User: The target is a class II aldolase/adducin N-terminal domain-containing protein from Acidobacteriota, and the binder is a nanobody.

Target sequence: METWTEALRRAELVAVGATLVRRGLVRGREGNLSCRLDARTILLTPRGADKGRLAAPDLVRCRLDEPPPAQASSEALAHLAVYRRCPAAQALVHAHPPDLLALAGRGLVPDPGLLDEGLAIVPVIENVPPLPPGSERLAEACADALARAPVAVLRRHGVFCSGADIWQALQRVEVVELLAGIALSETWRGAEI

Starting nanobody: EVQLVESGGGLVKPGGSLRLSCAASGFTVSDVAMAWFRQAPGKEREFVSAILKGGFTSYADSVKGRFTISRDNAKNSLYLQMNSLRAEDTAVYYCAANVRTWIGGIPKFEDVWGQGTLVTVSS

Backbone model:
Amino acid sequence: METWTEALRRAELVAVGATLVRRGLVRGREGNLSCRLDARTILLTPRGADKGRLAAPDLVRCRLDEPPPAQASSEALAHLAVYRRCPAAQALVHAHPPDLLALAGRGLVPDPGLLDEGLAIVPVIENVPPLPPGSERLAEACADALARAPVAVLRRHGVFCSGADIWQALQRVEVVELLAGIALSETWRGAEI
Amino acid sequence: EVQLVESGGGLVKPGGSLRLSCAASGFTVSDVAMAWFRQAPGKEREFVSAILKGGFTSYADSVKGRFTISRDNAKNSLYLQMNSLRAEDTAVYYCAANVRTWIGGIPKFEDVWGQGTLVTVSS
């Protein structure tokens, strides 16, 4: 029997998935979202789902102590590894922000200190080297990075952002993309305060 | 201390309207998901409506178009405007919030419930 707390978590993932698509932070079937239901269980987006049209019943329960179900996201291993390693992480968003990816392609990450609010929301950004998507190696690298920072940049792939809820994870995706856009602009390089 | 206190229930004729209020203390209403539930005599508690932290709303099919959930940040309160009331809307209405608490530096979500307010729809 689904509790109202679980129904609420499902509704939040649906809403954030739609927001990610509307904001251009994922394109349709790209990206994945998850949140904790309890100490042993998470909700995770299904494989191949359009994030702008998620259905709450289609979100997949995954247990941290079991292999992910076949219908779960292709990045399920990374999500599970983060939750096993990082008890404070209550939600996780994997997205493909275009400005961040462009900046990372130049070997750069945005400086959180470019904006006072940026530093408050995204205090630290970790880099993850290129590793095969869906692999155990990538999953462990994400868990290592997210144990140290709320944002892990996956060069040539995307970003994982954690949060105390899915809204904070979303906010971190949005802010890191904003910071990346500022960093790409010539007018912000070397600019006075 | 986290508390929810409902008010505004009462007796109303079919087709009438009521507005329920839920005063919250110990947290900010815009920072959490909040909901209304109801329990008719002899039935299980059922979902009525929710408003999420991001402002998204949802409604049970049985109340869509007749009920409106809202919140007032200045009064730190949640509301349920109930229009076109029917006999089957008779129930005790509960306000609920899914609040974050911190235990040993780890965030945990806890459900907080009000005591309920009775709505009776009767000729």

What does the site look like?

Reply: It is mostly helical, with neighboring loops. Target Trp4 lies against binder Ala35, Phe37, Ala96, Asn98 and Asp111, while target Trp167 meets Leu52, Lys53 and Phe56 of CDR2. Binder Lys53 and Arg100 form salt bridges with target Asp165. Numbering is sequential along each chain rather than by an antibody scheme. All structures and binding effects here are computed predictions, not laboratory measurements.

User: What happens with Phe109 to Arg and Asp111 to Arg, both in CDR3?

Reply: Predicted affinity decreases sharply. In the parent sequence, Asp111 rests on target Trp4 and hydrogen-bonds to Thr5, while Phe109 only grazes the target. The mutant has no reliable pose, and the two effects cannot be separated.

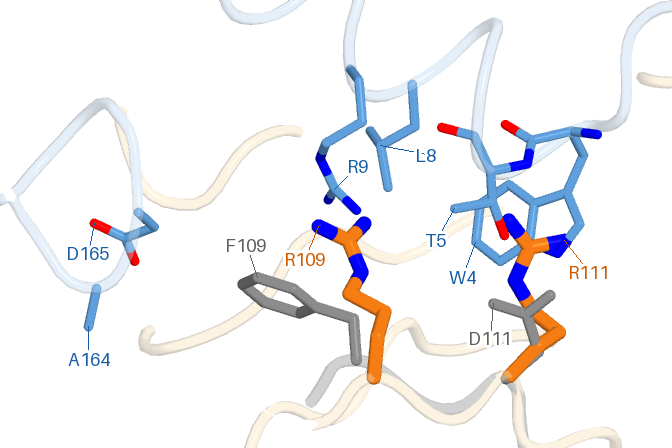
Phe109 to Arg and Asp111 to Arg on the parent's pose near target Trp4, Thr5 and Arg9, with old side chains gray, new ones orange and target residues blue. In every panel, a dashed line is a polar contact in that particular model; only those that persist from model to model count as bonds in the text.

User: And Gly54 to Thr in CDR2, with Asn98 to Ser in CDR3?

Reply: This brings a large decrease in predicted affinity. Gly54 merely brushes target Trp167, but Asn98 contacts target Trp4 and Leu8 and hydrogen-bonds to Arg9. Serine may be too short for that job, though the mutant cannot be placed confidently and Thr54 could contribute.

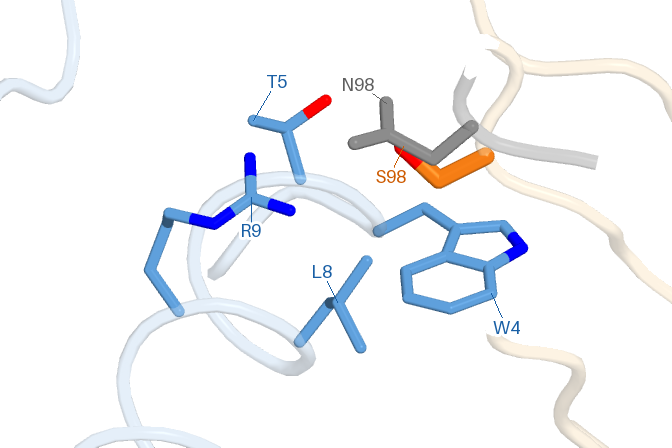
Asn98 to Ser beside target Trp4, Leu8 and Arg9.

User: What about Lys53 to Phe with Arg100 to Asn in CDR3?

Reply: Predicted affinity decreases steeply. Both positive partners of target Asp165 are removed, which may explain why no dependable pose emerges.

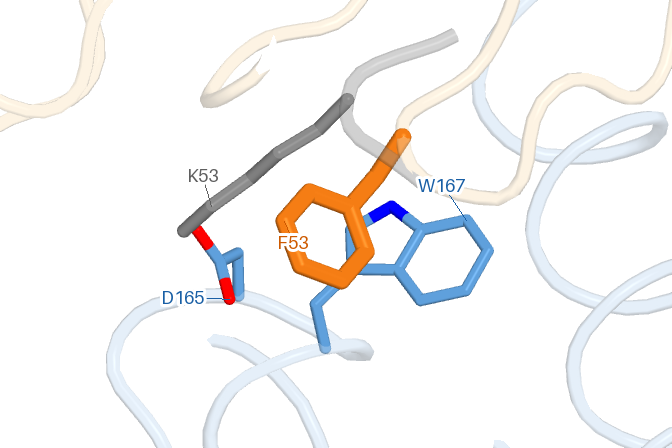
Lys53 to Phe near target Asp165 and Trp167.

User: And Lys53 to Gln alone?

Reply: Predicted affinity is essentially unchanged, and the parent sequence stays. Glutamine still lies against target Trp167 but gives up the salt bridge to Asp165. That bridge seems dispensable, perhaps because binder Arg100 supplies another.

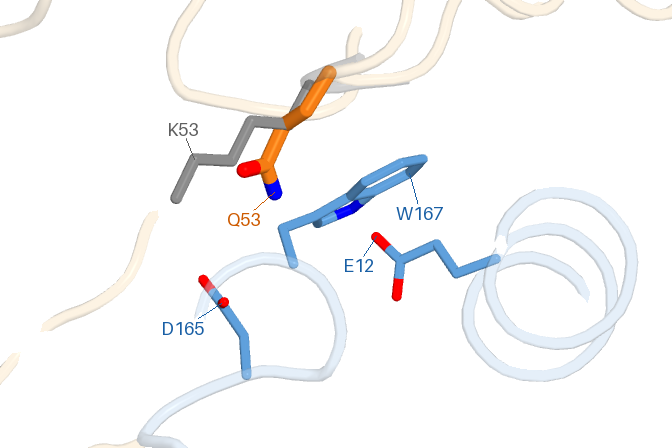
Lys53 to Gln near target Glu12, Asp165 and Trp167.

User: What does Phe109 to Arg do by itself?

Reply: It greatly decreases predicted affinity. Phenylalanine only skims target Arg9, Ala164 and Asp165, yet the mutant lacks a convincing pose. Repulsion from Arg9 is one possible reason.

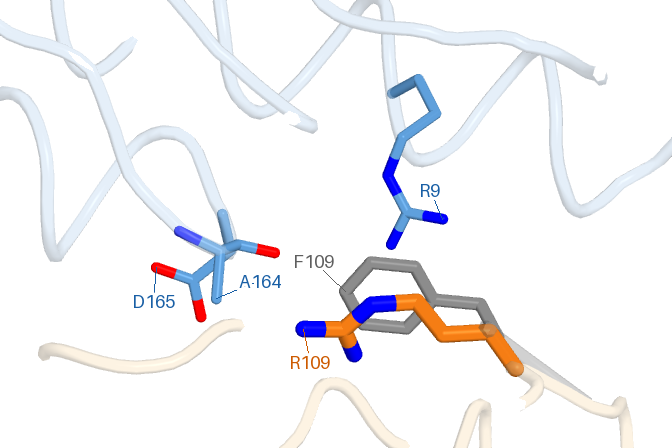
Phe109 to Arg on the parent's pose near target Arg9, Ala164 and Asp165.

User: How about Ala33 to Ser in CDR1, with Arg100 to Pro?

Reply: Predicted affinity increases, and this mutant becomes the parent sequence. Ser33 keeps alanine's contact with target Leu8 and adds a hydrogen bond to Glu12, as a small hydroxyl side chain can. Pro100 loses the bridge to target Asp165 and makes no lasting contact, and binder Pro107 leaves target Ala88. The new bond may outweigh these losses, but neither replacement is isolated.

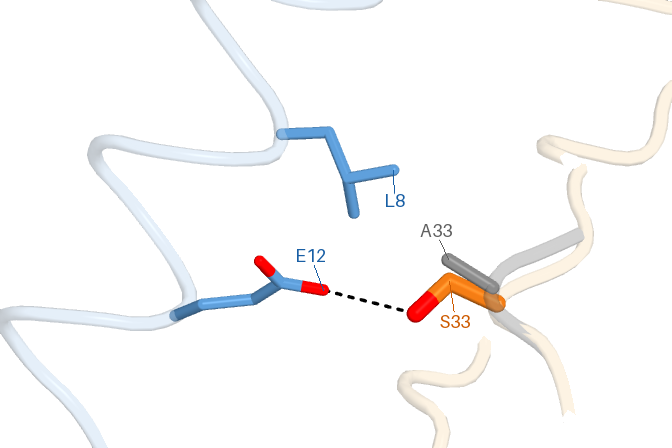
Ala33 to Ser beside target Leu8 and Glu12.

User: What follows from Asp111 to Ser?

Reply: A large decrease in predicted affinity. Aspartate packs against target Trp4 and hydrogen-bonds to Thr5, whereas the mutant has no trustworthy placement. The shorter, neutral serine probably cannot maintain that grip.

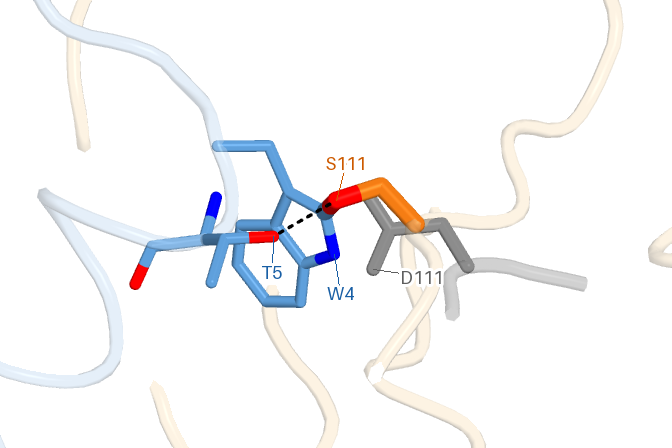
Asp111 to Ser beside target Trp4 and Thr5.

User: And Gly54 to Arg with Pro100 to Lys?

Reply: The pair increases predicted affinity and is carried forward. Where glycine hardly reached the target, Arg54 lies along Trp167 and Leu170 and forms a salt bridge with Glu174, despite nearby target Arg23. Lys100, unlike proline, contacts target Ala164 and pairs with Asp165. Binder Lys53 loses its own bridge to Asp165, and Pro107 regains target Ala88. Both new side chains offer a long stem for packing and a positive tip for an acid, so either could account for the gain.

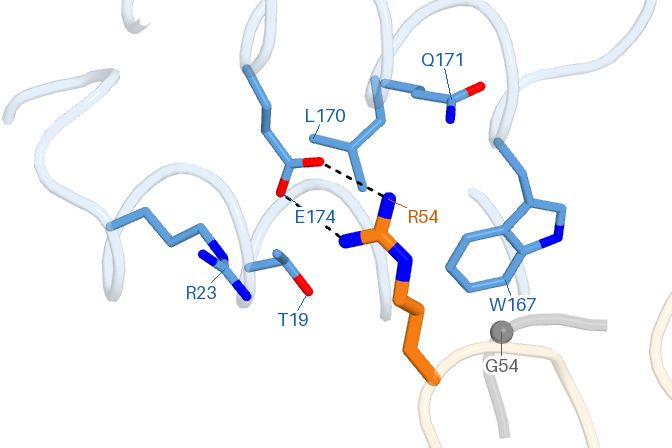
Gly54 to Arg among target Arg23, Trp167, Leu170 and Glu174.

User: What about Lys53 to Trp and Asp111 to Trp?

Reply: Predicted affinity decreases heavily. In the parent sequence, Lys53 touches target Trp167, and Asp111 now hydrogen-bonds to both target Trp4 and Thr5. The mutant's pose is uncertain, but an indole cannot accept hydrogen bonds as a carboxylate does, and either ring might crowd the interface.

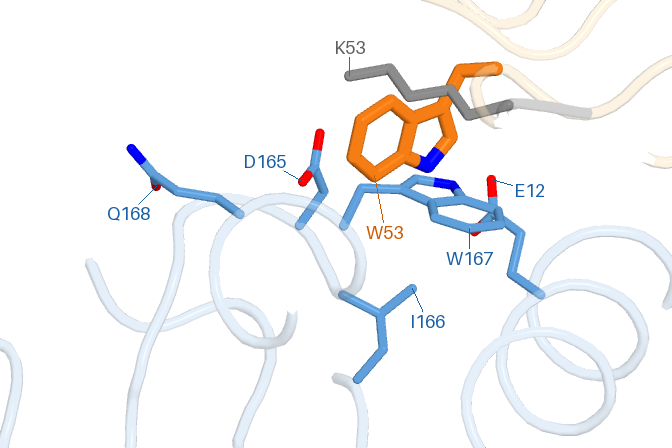
Lys53 to Trp on the parent's pose near target Asp165 and Trp167.

User: How does Phe109 to Arg fare in this parent sequence?

Reply: Predicted affinity again decreases sharply. Phe109 here rests against target Asp165. Arginine forms a salt bridge with that residue, and binder Lys53 recovers its own, but Arg109 also presses against target Arg9. The adjacent positive charges, or the missing ring, may cost more than the bridges return.

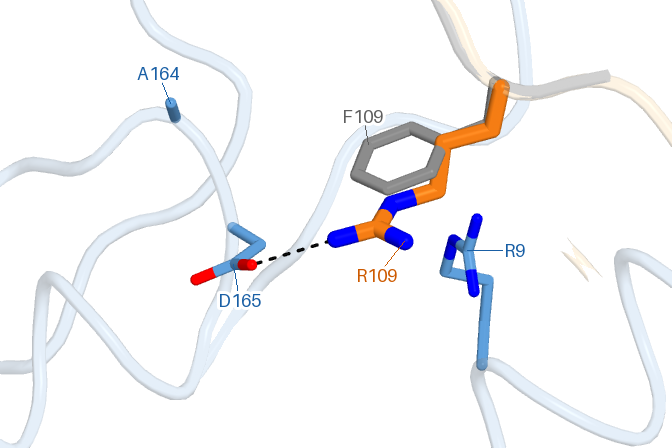
Phe109 to Arg near target Arg9, Ala164 and Asp165.

User: And Lys53 to Arg with Arg54 to Glu?

Reply: There is a steep decrease in predicted affinity, with no reliable pose. Position 53, beside target Trp167, stays positive, but position 54 now puts an acid where arginine paired with target Glu174. Repulsion is plausible, although the bulkier Arg53 could matter too.

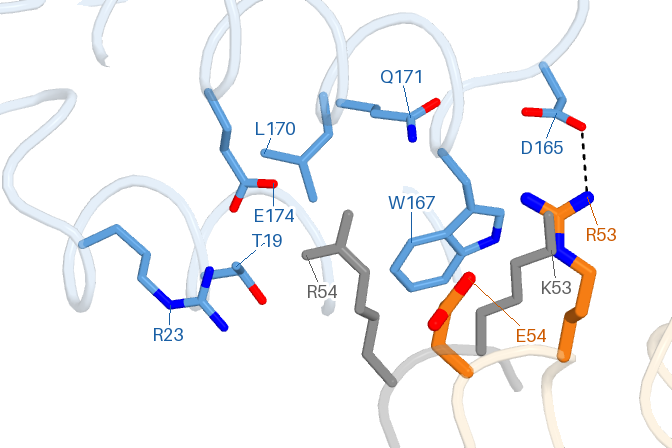
Lys53 to Arg and Arg54 to Glu near target Asp165, Trp167 and Glu174.

User: What about Ser33 to Leu with Arg54 to Trp?

Reply: Predicted affinity decreases greatly, and the nanobody sits differently. Leu33 meets target Gly181, Leu184 and Trp188 instead of Leu8 and Glu12. Trp54 leaves target Trp167 and Leu170 for Arg23, Leu25, Glu174, Glu177 and Leu178. The serine's hydrogen bond and arginine's salt bridge are gone, and the original arrangement may not accommodate the extra bulk.

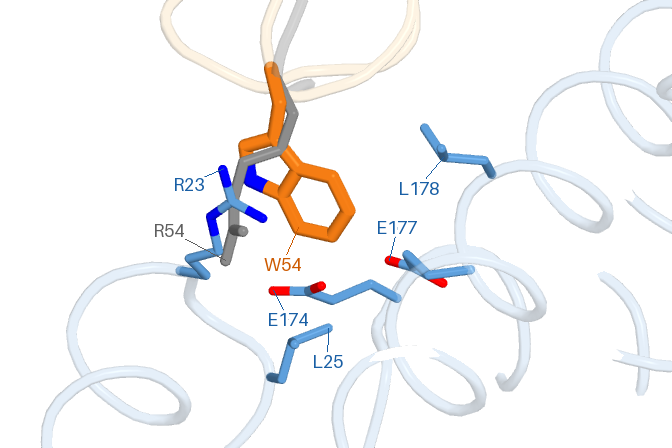
Arg54 to Trp, with the old binder laid onto the new pose, near target Arg23, Leu25 and Glu174.

User: What does Phe56 to Ala do?

Reply: It causes a large decrease in predicted affinity. The ring covers target Ala15 and Trp167, whereas alanine scarcely reaches Ala15. Binder Trp113 gains contact with target Trp4, apparently too little to offset the lost hydrophobic packing.

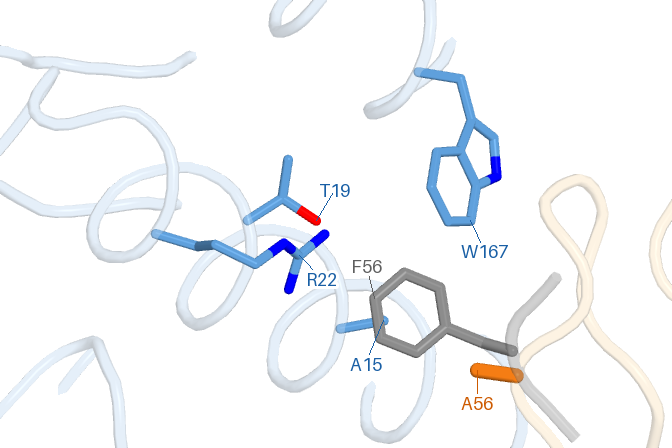
Phe56 to Ala near target Ala15 and Trp167.

User: And Leu52 to Met?

Reply: Predicted affinity holds about level, so leucine stays. Methionine keeps the contacts with target Ala11 and Glu12 and adds Leu8. Meanwhile, binder Lys53 regains its bridge to target Asp165, and Lys100 loses target Ala164. Either hydrophobic side chain seems to fit.

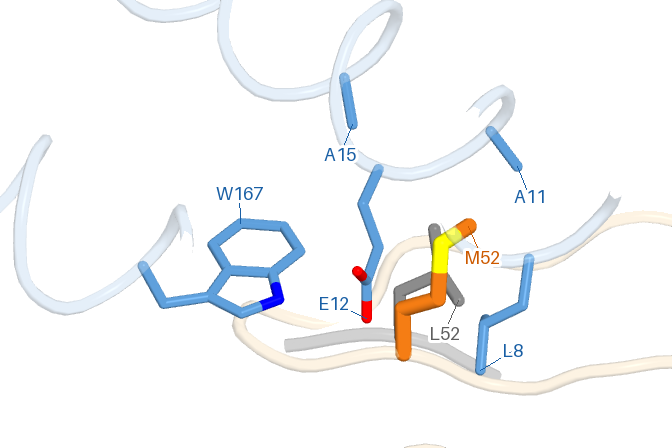
Leu52 to Met near target Leu8, Ala11 and Glu12.

User: What does Lys53 to Gln do in the current parent sequence?

Reply: Here predicted affinity increases, and the replacement is kept. Both side chains lie against target Trp167, and binder Pro107 gains a backbone hydrogen bond to target Gln90. This time Lys53 has no salt bridge to lose. Removing its charge near binder Arg54 and Lys100 may ease repulsion, although its own contacts do not explain the gain.

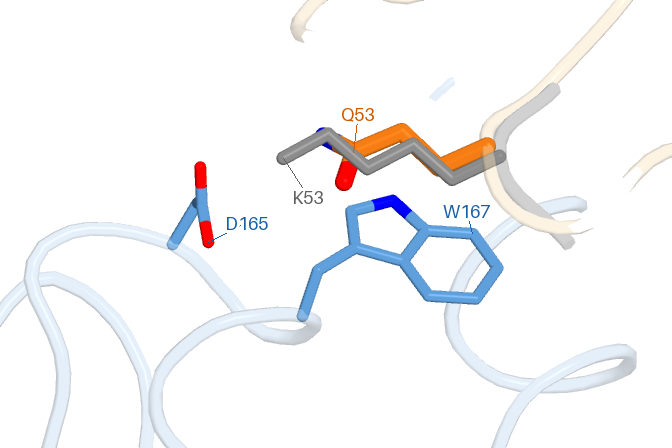
Lys53 to Gln beside target Asp165 and Trp167.

User: How about Lys100 to His with Pro107 to Asn, both in CDR3?

Reply: Together they decrease predicted affinity sharply. His100, shorter and mostly neutral, loses the bridge to target Asp165 and only grazes Ala164. Asn107 retains proline's packing and backbone bond with target Gln90 but drops Ala88 and Ala164. Binder Ile106 and Phe109 also lose target Pro87 and Asp165, respectively, suggesting a looser loop despite a new hydrogen bond from binder Asn98 to target Thr5.

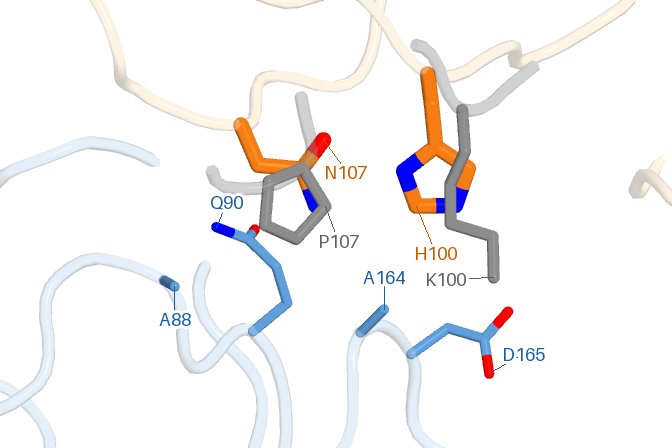
Lys100 to His and Pro107 to Asn near target Ala88, Gln90, Ala164 and Asp165.

User: And Asn98 to Thr with Gly105 to Leu in the same loop?

Reply: Predicted affinity decreases by a wide margin. Thr98 keeps target Trp4 but loses Leu8 and the hydrogen bond to Arg9. Leu105, like glycine, just brushes target Ala88, and binder Pro107 loses its bond to target Gln90. The missing amide is a likely cause, though replacing a flexible glycine could also distort the loop.

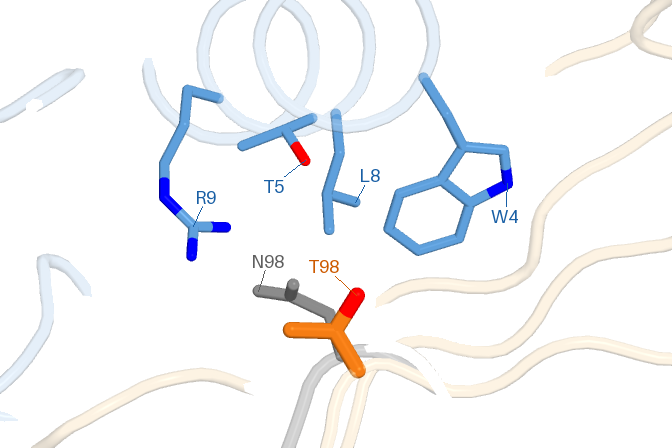
Asn98 to Thr beside target Trp4, Leu8 and Arg9.

User: What about Ser33 to Ala with Asn98 to Asp?

Reply: The mutant shows a large decrease in predicted affinity and no settled pose. Alanine cannot make serine's hydrogen bond to target Glu12. Aspartate might suit target Arg9, but would bring a charge against Trp4 and Leu8, where neutral asparagine sat. Either change could be responsible.

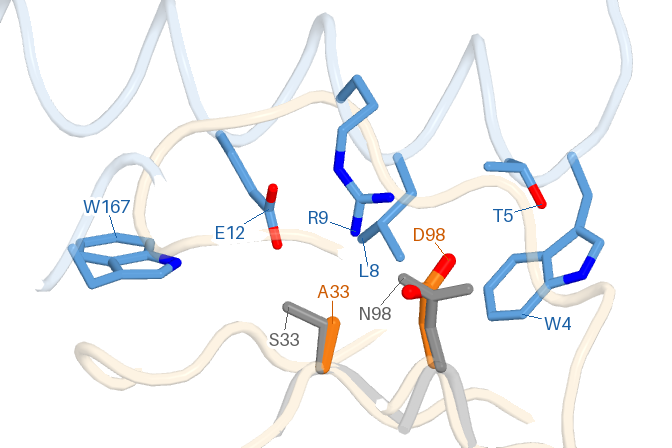
Ser33 to Ala and Asn98 to Asp on the parent's pose near target Trp4, Leu8, Arg9 and Glu12.

User: Which design is best overall, and what does this target want from a binder?

Reply: The best carries Ala33 to Ser, Lys53 to Gln, Gly54 to Arg and Arg100 to Lys. Its predicted affinity is far above the starting nanobody's, and its interface is modelled with confidence.

Final sequence: EVQLVESGGGLVKPGGSLRLSCAASGFTVSDVSMAWFRQAPGKEREFVSAILQRGFTSYADSVKGRFTISRDNAKNSLYLQMNSLRAEDTAVYYCAANVKTWIGGIPKFEDVWGQGTLVTVSS

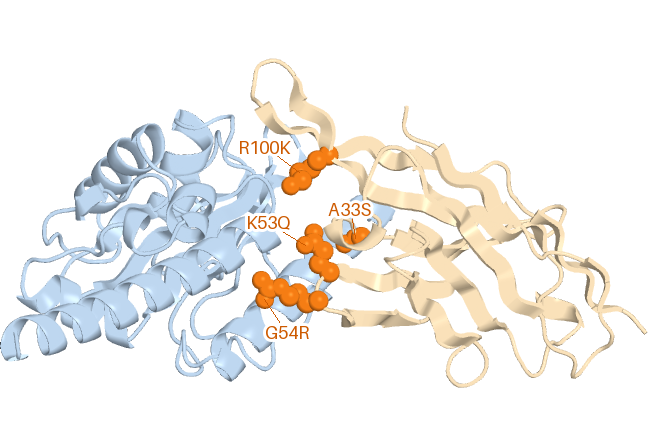
The final complex, with the target pale blue, the binder pale orange and side chains that differ from the start as orange spheres.

The predictions favor enclosing two target tryptophans. Trp4 sits against binder Ala35, Phe37, Ala96, Asn98 and Asp111, with the amide at 98 bonding to target Arg9 and the carboxylate at 111 to Trp4 and Thr5. Trp167 takes a hydrophobic residue at binder position 52, neutral glutamine at 53, arginine's stem at 54 and an aromatic ring at 56.

Around these, the favored design offers a small hydroxyl at 33 for target Glu12 and long positive side chains at 54 and 100 for target Glu174 and Asp165, though these arrived in paired replacements. It also keeps Pro107 against target Ala88, Gln90 and Ala164, and Phe109 against target Arg9 and Asp165.

The predictions argue most directly against alanine at 56, arginine at 109 and serine at 111. Less certainly, paired replacements warn against changing Asn98, putting an acid at 54, or placing bulky hydrophobic groups at 33, 53 or 54.